# A minibinder for a Swt1-like HEPN domain

An arginine, with its long aliphatic stem and charged tip, stood out from the largely helical site studied here. It belonged to the target, a bacterial Swt1-like HEPN domain-containing protein, which was paired with an 80-residue minibinder. All structures and outcomes were computed, and no experiment supports them.

Target sequence: MATVYVAIAAFENTVREFVSKRLLEIVGADWWKSAVPEKIRTRAETRMAQEAKVRWHTPRGDEPLNYTEFGDLASIMANNWQHFENHLESQDWTRQIMSTLERSRNVIMHSGELGLQDVERIGTAIRDWIRQVGA

Starting binder: MTEKERKEKQAIALKKIEKYLADPKNKAKVYAELKKAKSRDDLISLVYKVANDIDVDNGDLHDSPFVDFFIEELKKLAGQ

The two are predicted to dock like this:
Amino acid sequence: MATVYVAIAAFENTVREFVSKRLLEIVGADWWKSAVPEKIRTRAETRMAQEAKVRWHTPRGDEPLNYTEFGDLASIMANNWQHFENHLESQDWTRQIMSTLERSRNVIMHSGELGLQDVERIGTAIRDWIRQVGA
Amino acid sequence: MTEKERKEKQAIALKKIEKYLADPKNKAKVYAELKKAKSRDDLISLVYKVANDIDVDNGDLHDSPFVDFFIEELKKLAGQ
């Protein structure tokens, strides 16, 4: 379980890095404001500001993208699909990968356990993403 | 998503889609995007754009039957 948790967390960071790197390269330094849907951007900025008020605890990170939900990443890519389509097989494929990881992540987050087939499915999804994206 | 959960979320989403498309500006925008779409990926992009505007949870859009429902309702209500 600990190894699977680390793998899911590392994968989520990989997806966030892919999204930010791709948008920075194509859209430029203003990508957070110009390429991220307003409601996603505003909610993430609100969460970031609220966590900054809890000074006794280390915040999630320095970048607003870290304050988006995992499902928001698919929405960001979908709203900028022209910049991602050459790196991803399709939106259906992308959503399937993310759905697999999010489902398992939610089980672990609620003190549940994954079966062997669930762990194998996660490994396959991560491997497929890495081969497809090159990251 | 179970079939029961999907039906409940579809009913909620349909009401939001109907309200959104009751505004002629929104209906015209969606019609234009439907006419311009060349692939399923274009239609899915449109779904995400509308979902953000009407506060449909992006996590629910991982469910392919829910996305298919969303596409068909946009076509039905704005594409004709």

At the outset, the binder's third helix lay along target Ser75, Ala78, Trp81 and Gln91. The following loop met target Lys39, and the fourth and fifth helices approached the arginine, Arg95. Each candidate carried swaps in the binder and was compared with the running best, initially the starting design.

## The Gln91 patch and the tip of Arg95

Swapping aspartate 41 to asparagine and isoleucine 44 to phenylalanine was predicted to diminish binding sharply. Binder Asp41 had rested against target Trp81, Ser90 and Gln91, hydrogen bonding to Trp81 and Gln91, while Ile44 leaned on Gln91. The candidate could not be placed reliably on the target, so neither the lost charge nor the added bulk could be singled out.

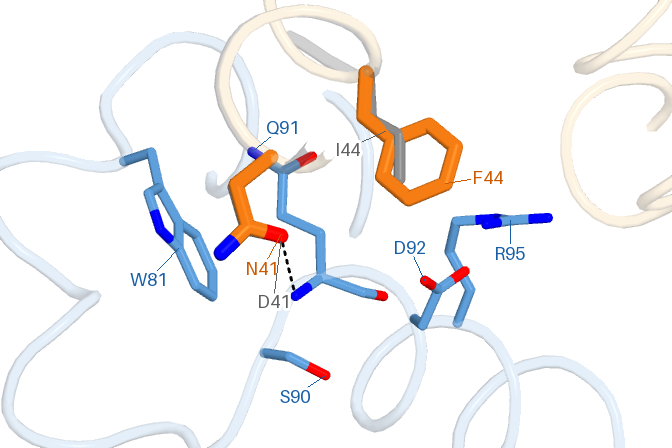
Aspartate 41 to asparagine and isoleucine 44 to phenylalanine, with old side chains in gray, new ones in orange, and target Trp81, Ser90 and Gln91 in blue. Only one of the repeated predictions is pictured each time, with dashes for its possible hydrogen bonds; the description keeps to bonds found in a majority of the models.

Changing serine 64 to threonine, in the fifth helix, was predicted to boost binding, and this candidate became the running best. Both residues hydrogen bonded to target Arg95, and binder Asn52 gained a contact with target Pro37. The added methyl group may have steadied the local structure, although the contacts did not establish a cause.

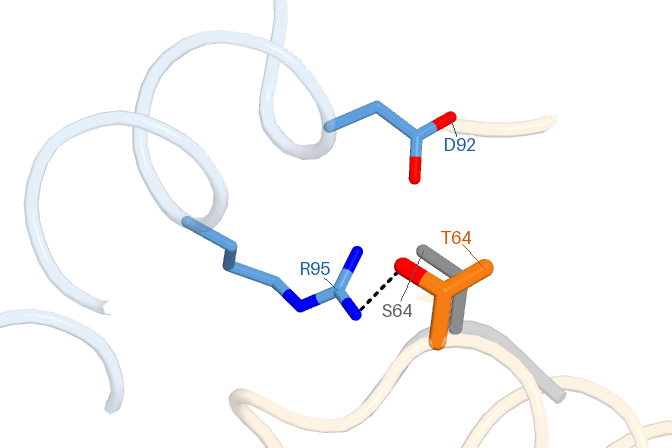
Serine 64 to threonine, beside target Asp92 and Arg95.

## The Met98 surface and the Asn79 edge

Two swaps in the fourth helix, asparagine 58 to glycine and histidine 62 to leucine, were together predicted to boost binding, and both were carried forward. Gly58 gave up a hydrogen bond to target Asp72 and contact with Ser75, merely grazing Gly71. His62 had touched target Met98 and Ser99 and hydrogen bonded to Glu102. Leu62 lost that bond but lay against all three and also reached Gly71 and Arg95. The broader fit was a plausible cause, though this pair alone could not prove it.

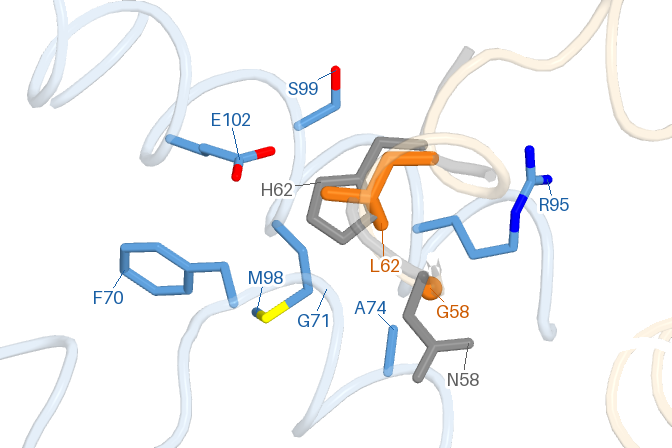
Asparagine 58 to glycine and histidine 62 to leucine, with target Gly71, Arg95, Met98, Ser99 and Glu102.

Combining isoleucine 44 to valine with leucine 62 to isoleucine was predicted to diminish binding greatly. Val44 still met target Gln91, but Ile62 retained only Gly71 and Ser99, losing Arg95, Met98 and Glu102. Isoleucine branches closer to the backbone than leucine and may have fitted less well, although the valine could also have contributed.

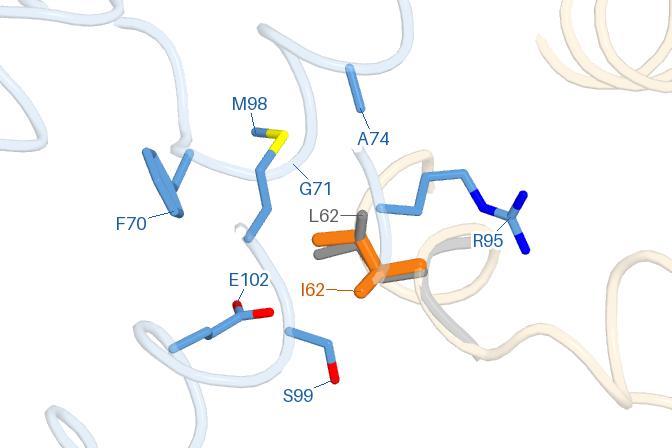
Leucine 62 to isoleucine, near target Gly71, Met98 and Ser99.

The swap of lysine 49 to arginine left predicted binding essentially unchanged and was not adopted. Either side chain, projecting from the third helix, only brushed target Asn79, as suited a peripheral position. A salt bridge between binder Asp55 and target Arg43 disappeared without evident cost.

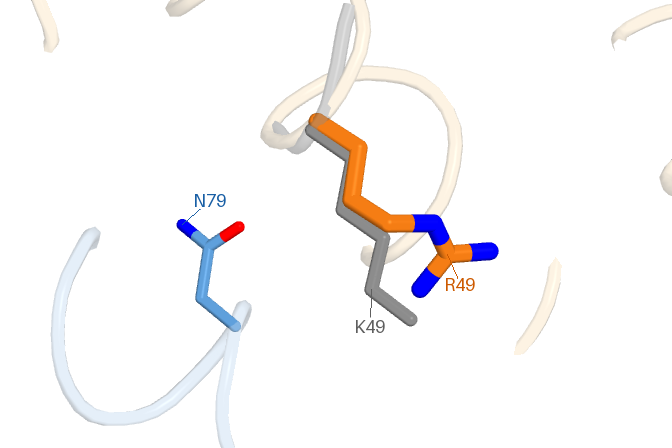
Lysine 49 to arginine, next to target Asn79.

Taking leucine 62 to glutamate was predicted to diminish binding severely. Of leucine's contacts, Glu62 kept only target Ser99, and its carboxylate sat near that of target Glu102. Lost nonpolar contact and charge repulsion probably outweighed the salt bridge that binder Asp55 formed with target Lys39 in place of Arg43.

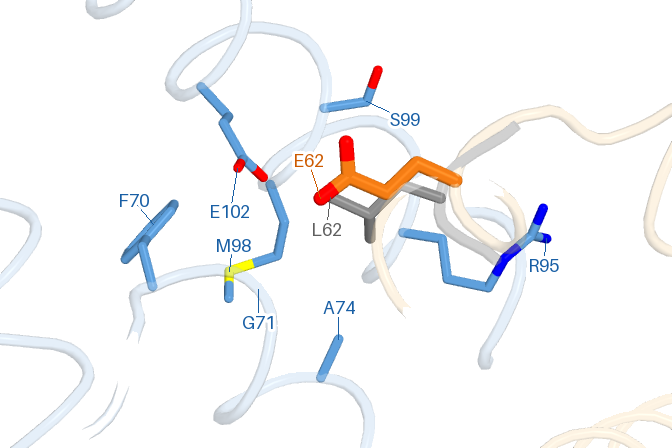
Leucine 62 to glutamate, with target Ser99 and Glu102.

A candidate pairing methionine 1 to tyrosine with leucine 61 to glutamate was also predicted to diminish binding greatly. The terminal methionine had only skimmed target Arg103, whereas the backbone of Leu61 had hydrogen bonded to Arg95. Neither replacement held a lasting contact, and binder Leu62 slipped off target Arg95 and Met98. Disturbance of the fourth helix seemed the likelier cause, but neither swap was tested alone.

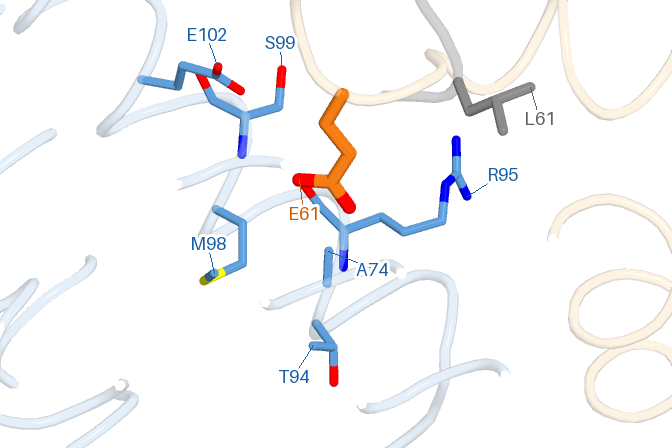
Leucine 61 to glutamate, with the old binder laid onto the new pose near target Arg95 and Met98.

## From Trp81 across to Gly71

Shortening aspartate 41 to serine was predicted to diminish binding. Ser41 still hydrogen bonded to target Trp81 and Gln91, but lost the bond to the Gln91 backbone and aspartate's close fit against Trp81, Ser90 and Gln91. Binder Tyr48 also left target Ala74. A small hydroxyl side chain apparently could not stand in for the carboxylate.

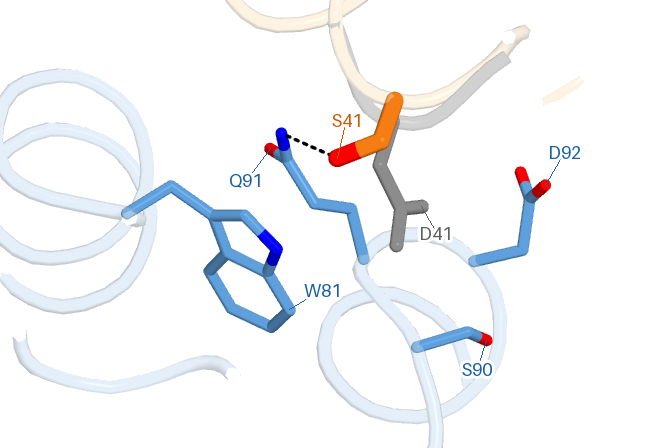
Aspartate 41 to serine, beside target Trp81, Ser90 and Gln91.

Changing leucine 62 to threonine was predicted to diminish binding steeply. Thr62 touched only target Ser99. Since threonine is uncharged, the result suggested that losing leucine's reach and nonpolar surface was costly even without repulsion from Glu102.

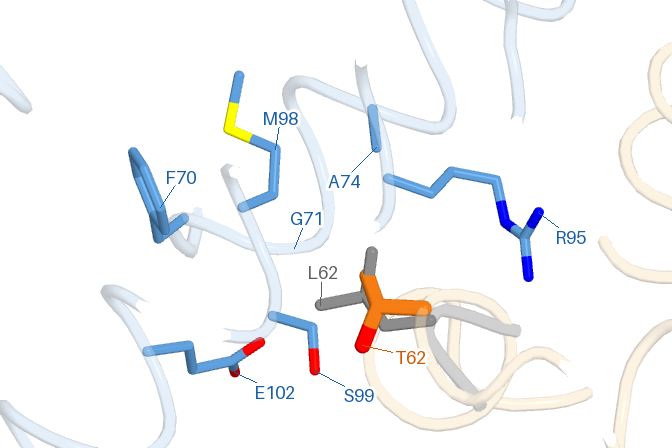
Leucine 62 to threonine, facing target Met98 and Ser99.

Reverting glycine 58 to asparagine was predicted to boost binding, giving a new running best. Where glycine had scarcely met target Gly71, Asn58 nestled against Gly71 and Ser75 and hydrogen bonded to Asp72. Binder Asp55 also gained a salt bridge to target Lys39. The earlier gain from the paired swaps could now be attributed to Leu62, which had evidently more than offset the glycine.

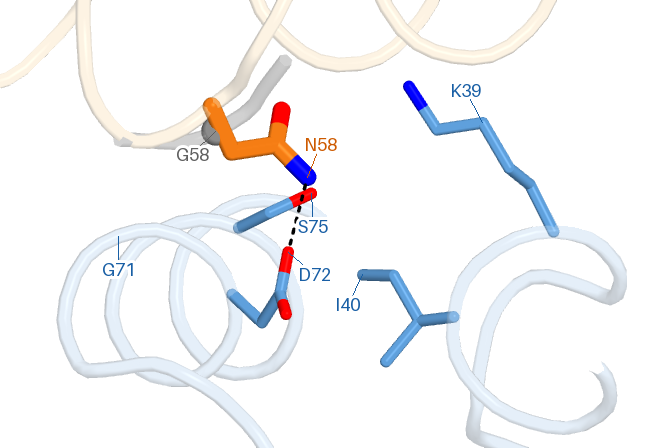
Glycine 58 to asparagine, with target Gly71, Asp72 and Ser75.

Made alone in this background, leucine 62 to isoleucine was predicted to diminish binding. Ile62 preserved contact with target Gly71, Met98 and Ser99 and the backbone hydrogen bond to Arg95, but no longer rested against Arg95. Binder Asn58 also lost touch with target Gly71. As the two isomers are similarly hydrophobic, shape was the probable difference.

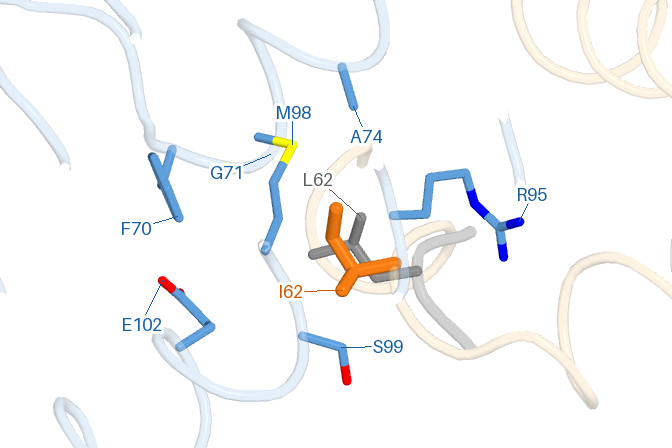
Leucine 62 to isoleucine, among target Gly71, Arg95, Met98 and Ser99.

## Around Asp92 and Ser75

The swap of isoleucine 44 to glutamate was predicted to diminish binding. Glu44 stayed against target Gln91 and formed a salt bridge with Arg95, but lay close to the negatively charged Asp92. Binder Arg40 lost its salt bridge to Asp92, and binder Tyr48 drew away from Arg95. The new ion pair seemed to cost more than it supplied.

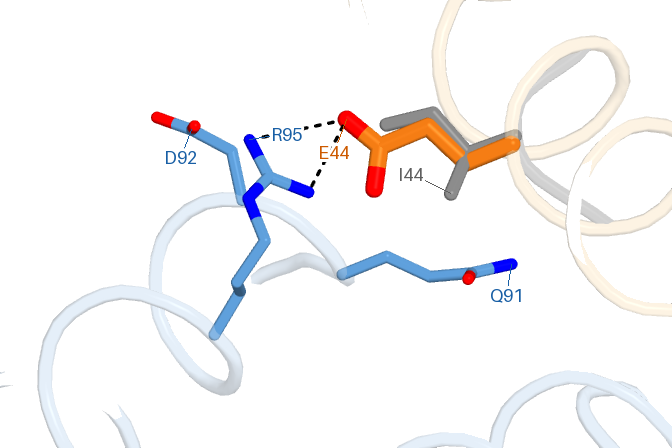
Isoleucine 44 to glutamate, near target Gln91, Asp92 and Arg95.

Together, isoleucine 44 to valine and asparagine 58 to leucine were predicted to diminish binding. Val44 again maintained contact with target Gln91. Leu58 touched target Ile40, Gly71 and Ser75 but could not hydrogen bond to Asp72, and binder Leu62 lost its backbone bond to target Arg95. The missing polar interactions may have mattered, though the smaller valine remained a possible contributor.

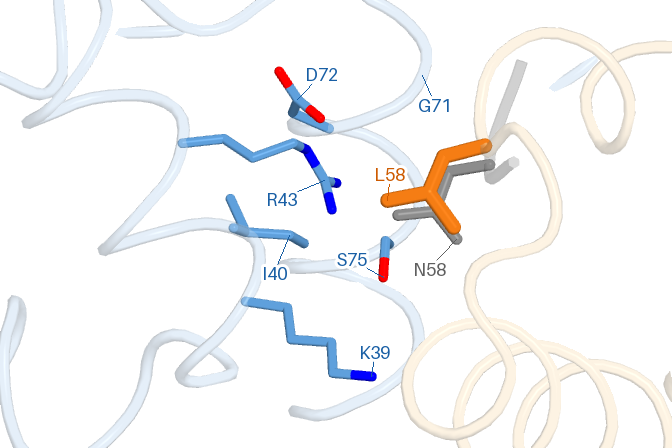
Asparagine 58 to leucine, with target Ile40, Gly71, Asp72 and Ser75.

Enlarging alanine 51 to leucine, in the third helix, was predicted to diminish binding. Neither residue engaged the target consistently, so the effect was presumably indirect. Binder Asn58 gained contacts, but Asn52 left target Pro37, Asp55 lost its salt bridge to Lys39, and Leu62 lost its backbone bond to Arg95. The extra bulk may have shifted the binder's own helices.

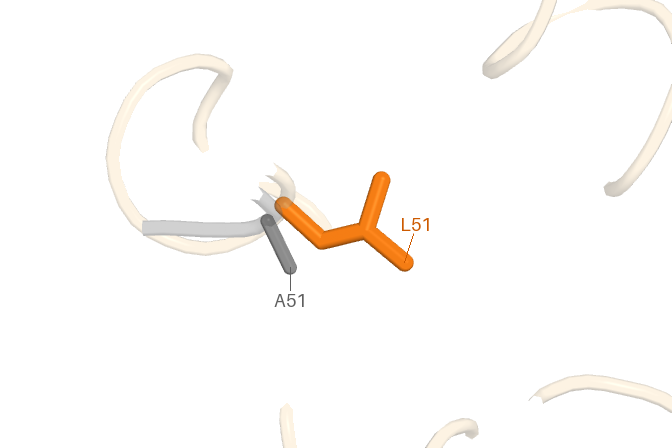
Alanine 51 to leucine, with no target residue near enough to be shown.

## The flanks of Arg95 and the Ala74 surface

Swapping leucine 61 to aspartate and valine 67 to aspartate was predicted to diminish binding drastically. Asp61 lacked leucine's backbone hydrogen bond to target Arg95. In the fifth helix, Asp67 exchanged valine's nonpolar contact with Arg95 for a salt bridge, while approaching the like charge of target Asp92. Binder Asn58 lost its bond to target Asp72. The swaps were not separated, but pairing an acid with Arg95 again brought no net predicted benefit.

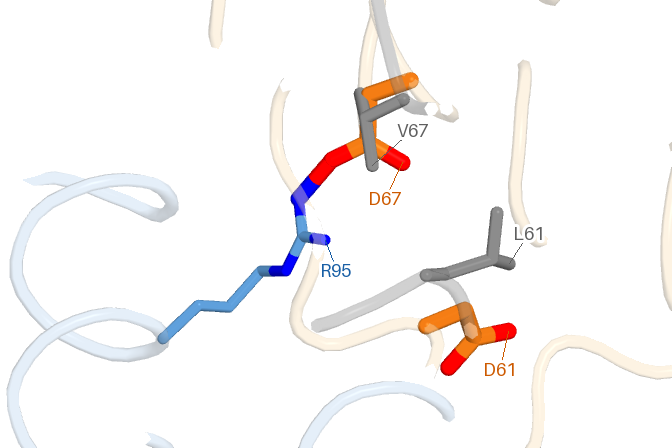
Leucine 61 to aspartate and valine 67 to aspartate, around target Arg95.

A candidate with tyrosine 48 to isoleucine and aspartate 55 to asparagine was predicted to diminish binding. In the third helix, Tyr48 had spanned target Ala74, Ser75, Ala78 and Arg95, whereas Ile48 reached only Ser75 and Ala78. In the loop, Asn55 still touched target Lys39 but lacked the charge for a salt bridge. Either loss could have been responsible.

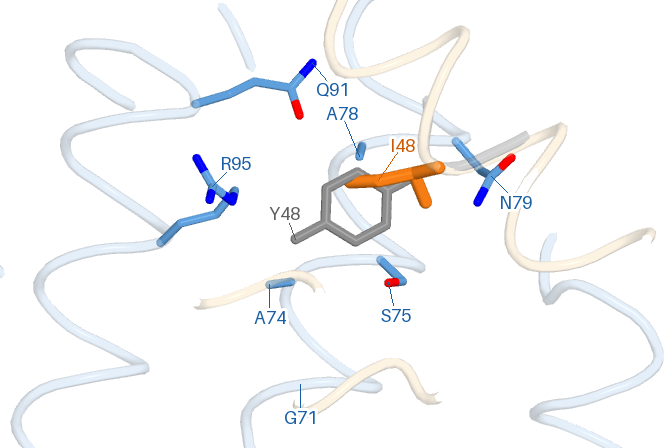
Tyrosine 48 to isoleucine, with target Ala74, Ser75, Ala78 and Arg95.

On its own, tyrosine 48 to lysine was predicted to diminish binding greatly. Like isoleucine, Lys48 met only target Ser75 and Ala78, and binder Asn52 lost its hydrogen bond to Ser75. Both replacements suggested that a broad ring was needed to cover this surface. Lysine's positive charge may have been a further liability near target Arg95.

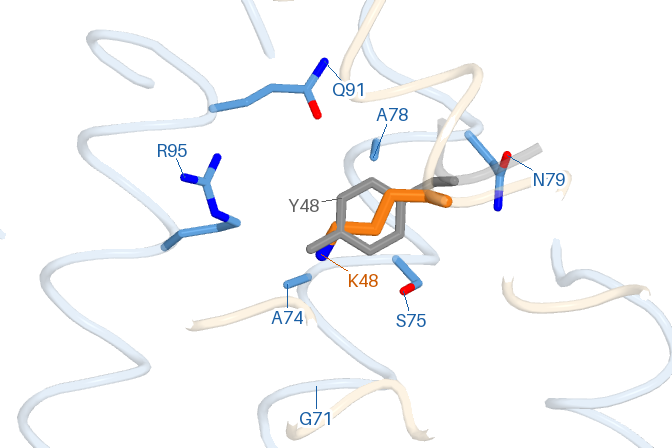
Tyrosine 48 to lysine, facing target Ala74, Ser75, Ala78 and Arg95.

## What the predictions favored

The best design overall was the candidate that restored Asn58. It differed from the start only by serine 64 to threonine and histidine 62 to leucine, yet was predicted to bind far better, with a confidently modelled interface.

Final binder: MTEKERKEKQAIALKKIEKYLADPKNKAKVYAELKKAKSRDDLISLVYKVANDIDVDNGDLLDTPFVDFFIEELKKLAGQ

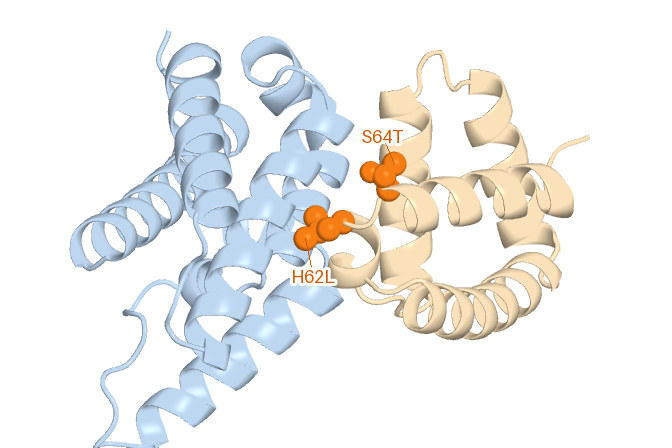
The whole final complex, with the target in pale blue, the binder in pale orange and the side chains changed from the start as orange spheres.

The predictions favored a binder that surrounded target Arg95 with uncharged groups: an aromatic ring at position 48, also covering Ala74 and Ala78, and leucine at 62, extending to Gly71, Met98 and Ser99. Threonine was preferred to serine at 64, and the nonpolar Ile44, Leu61 and Val67 were retained. Toward the edges, the favored design kept aspartate at 41 against target Trp81 and Gln91, asparagine at 58 for Asp72, and salt bridges from binder Arg40 to Asp92 and from Asp55 to Lys39. Position 49 tolerated lysine or arginine.

The predictions argued against new acids near target Asp92 or Glu102, even when they paired with Arg95. They also disfavored polar or beta-branched residues at binder position 62, lysine at 48, serine at 41, glycine at 58 and added bulk at 51.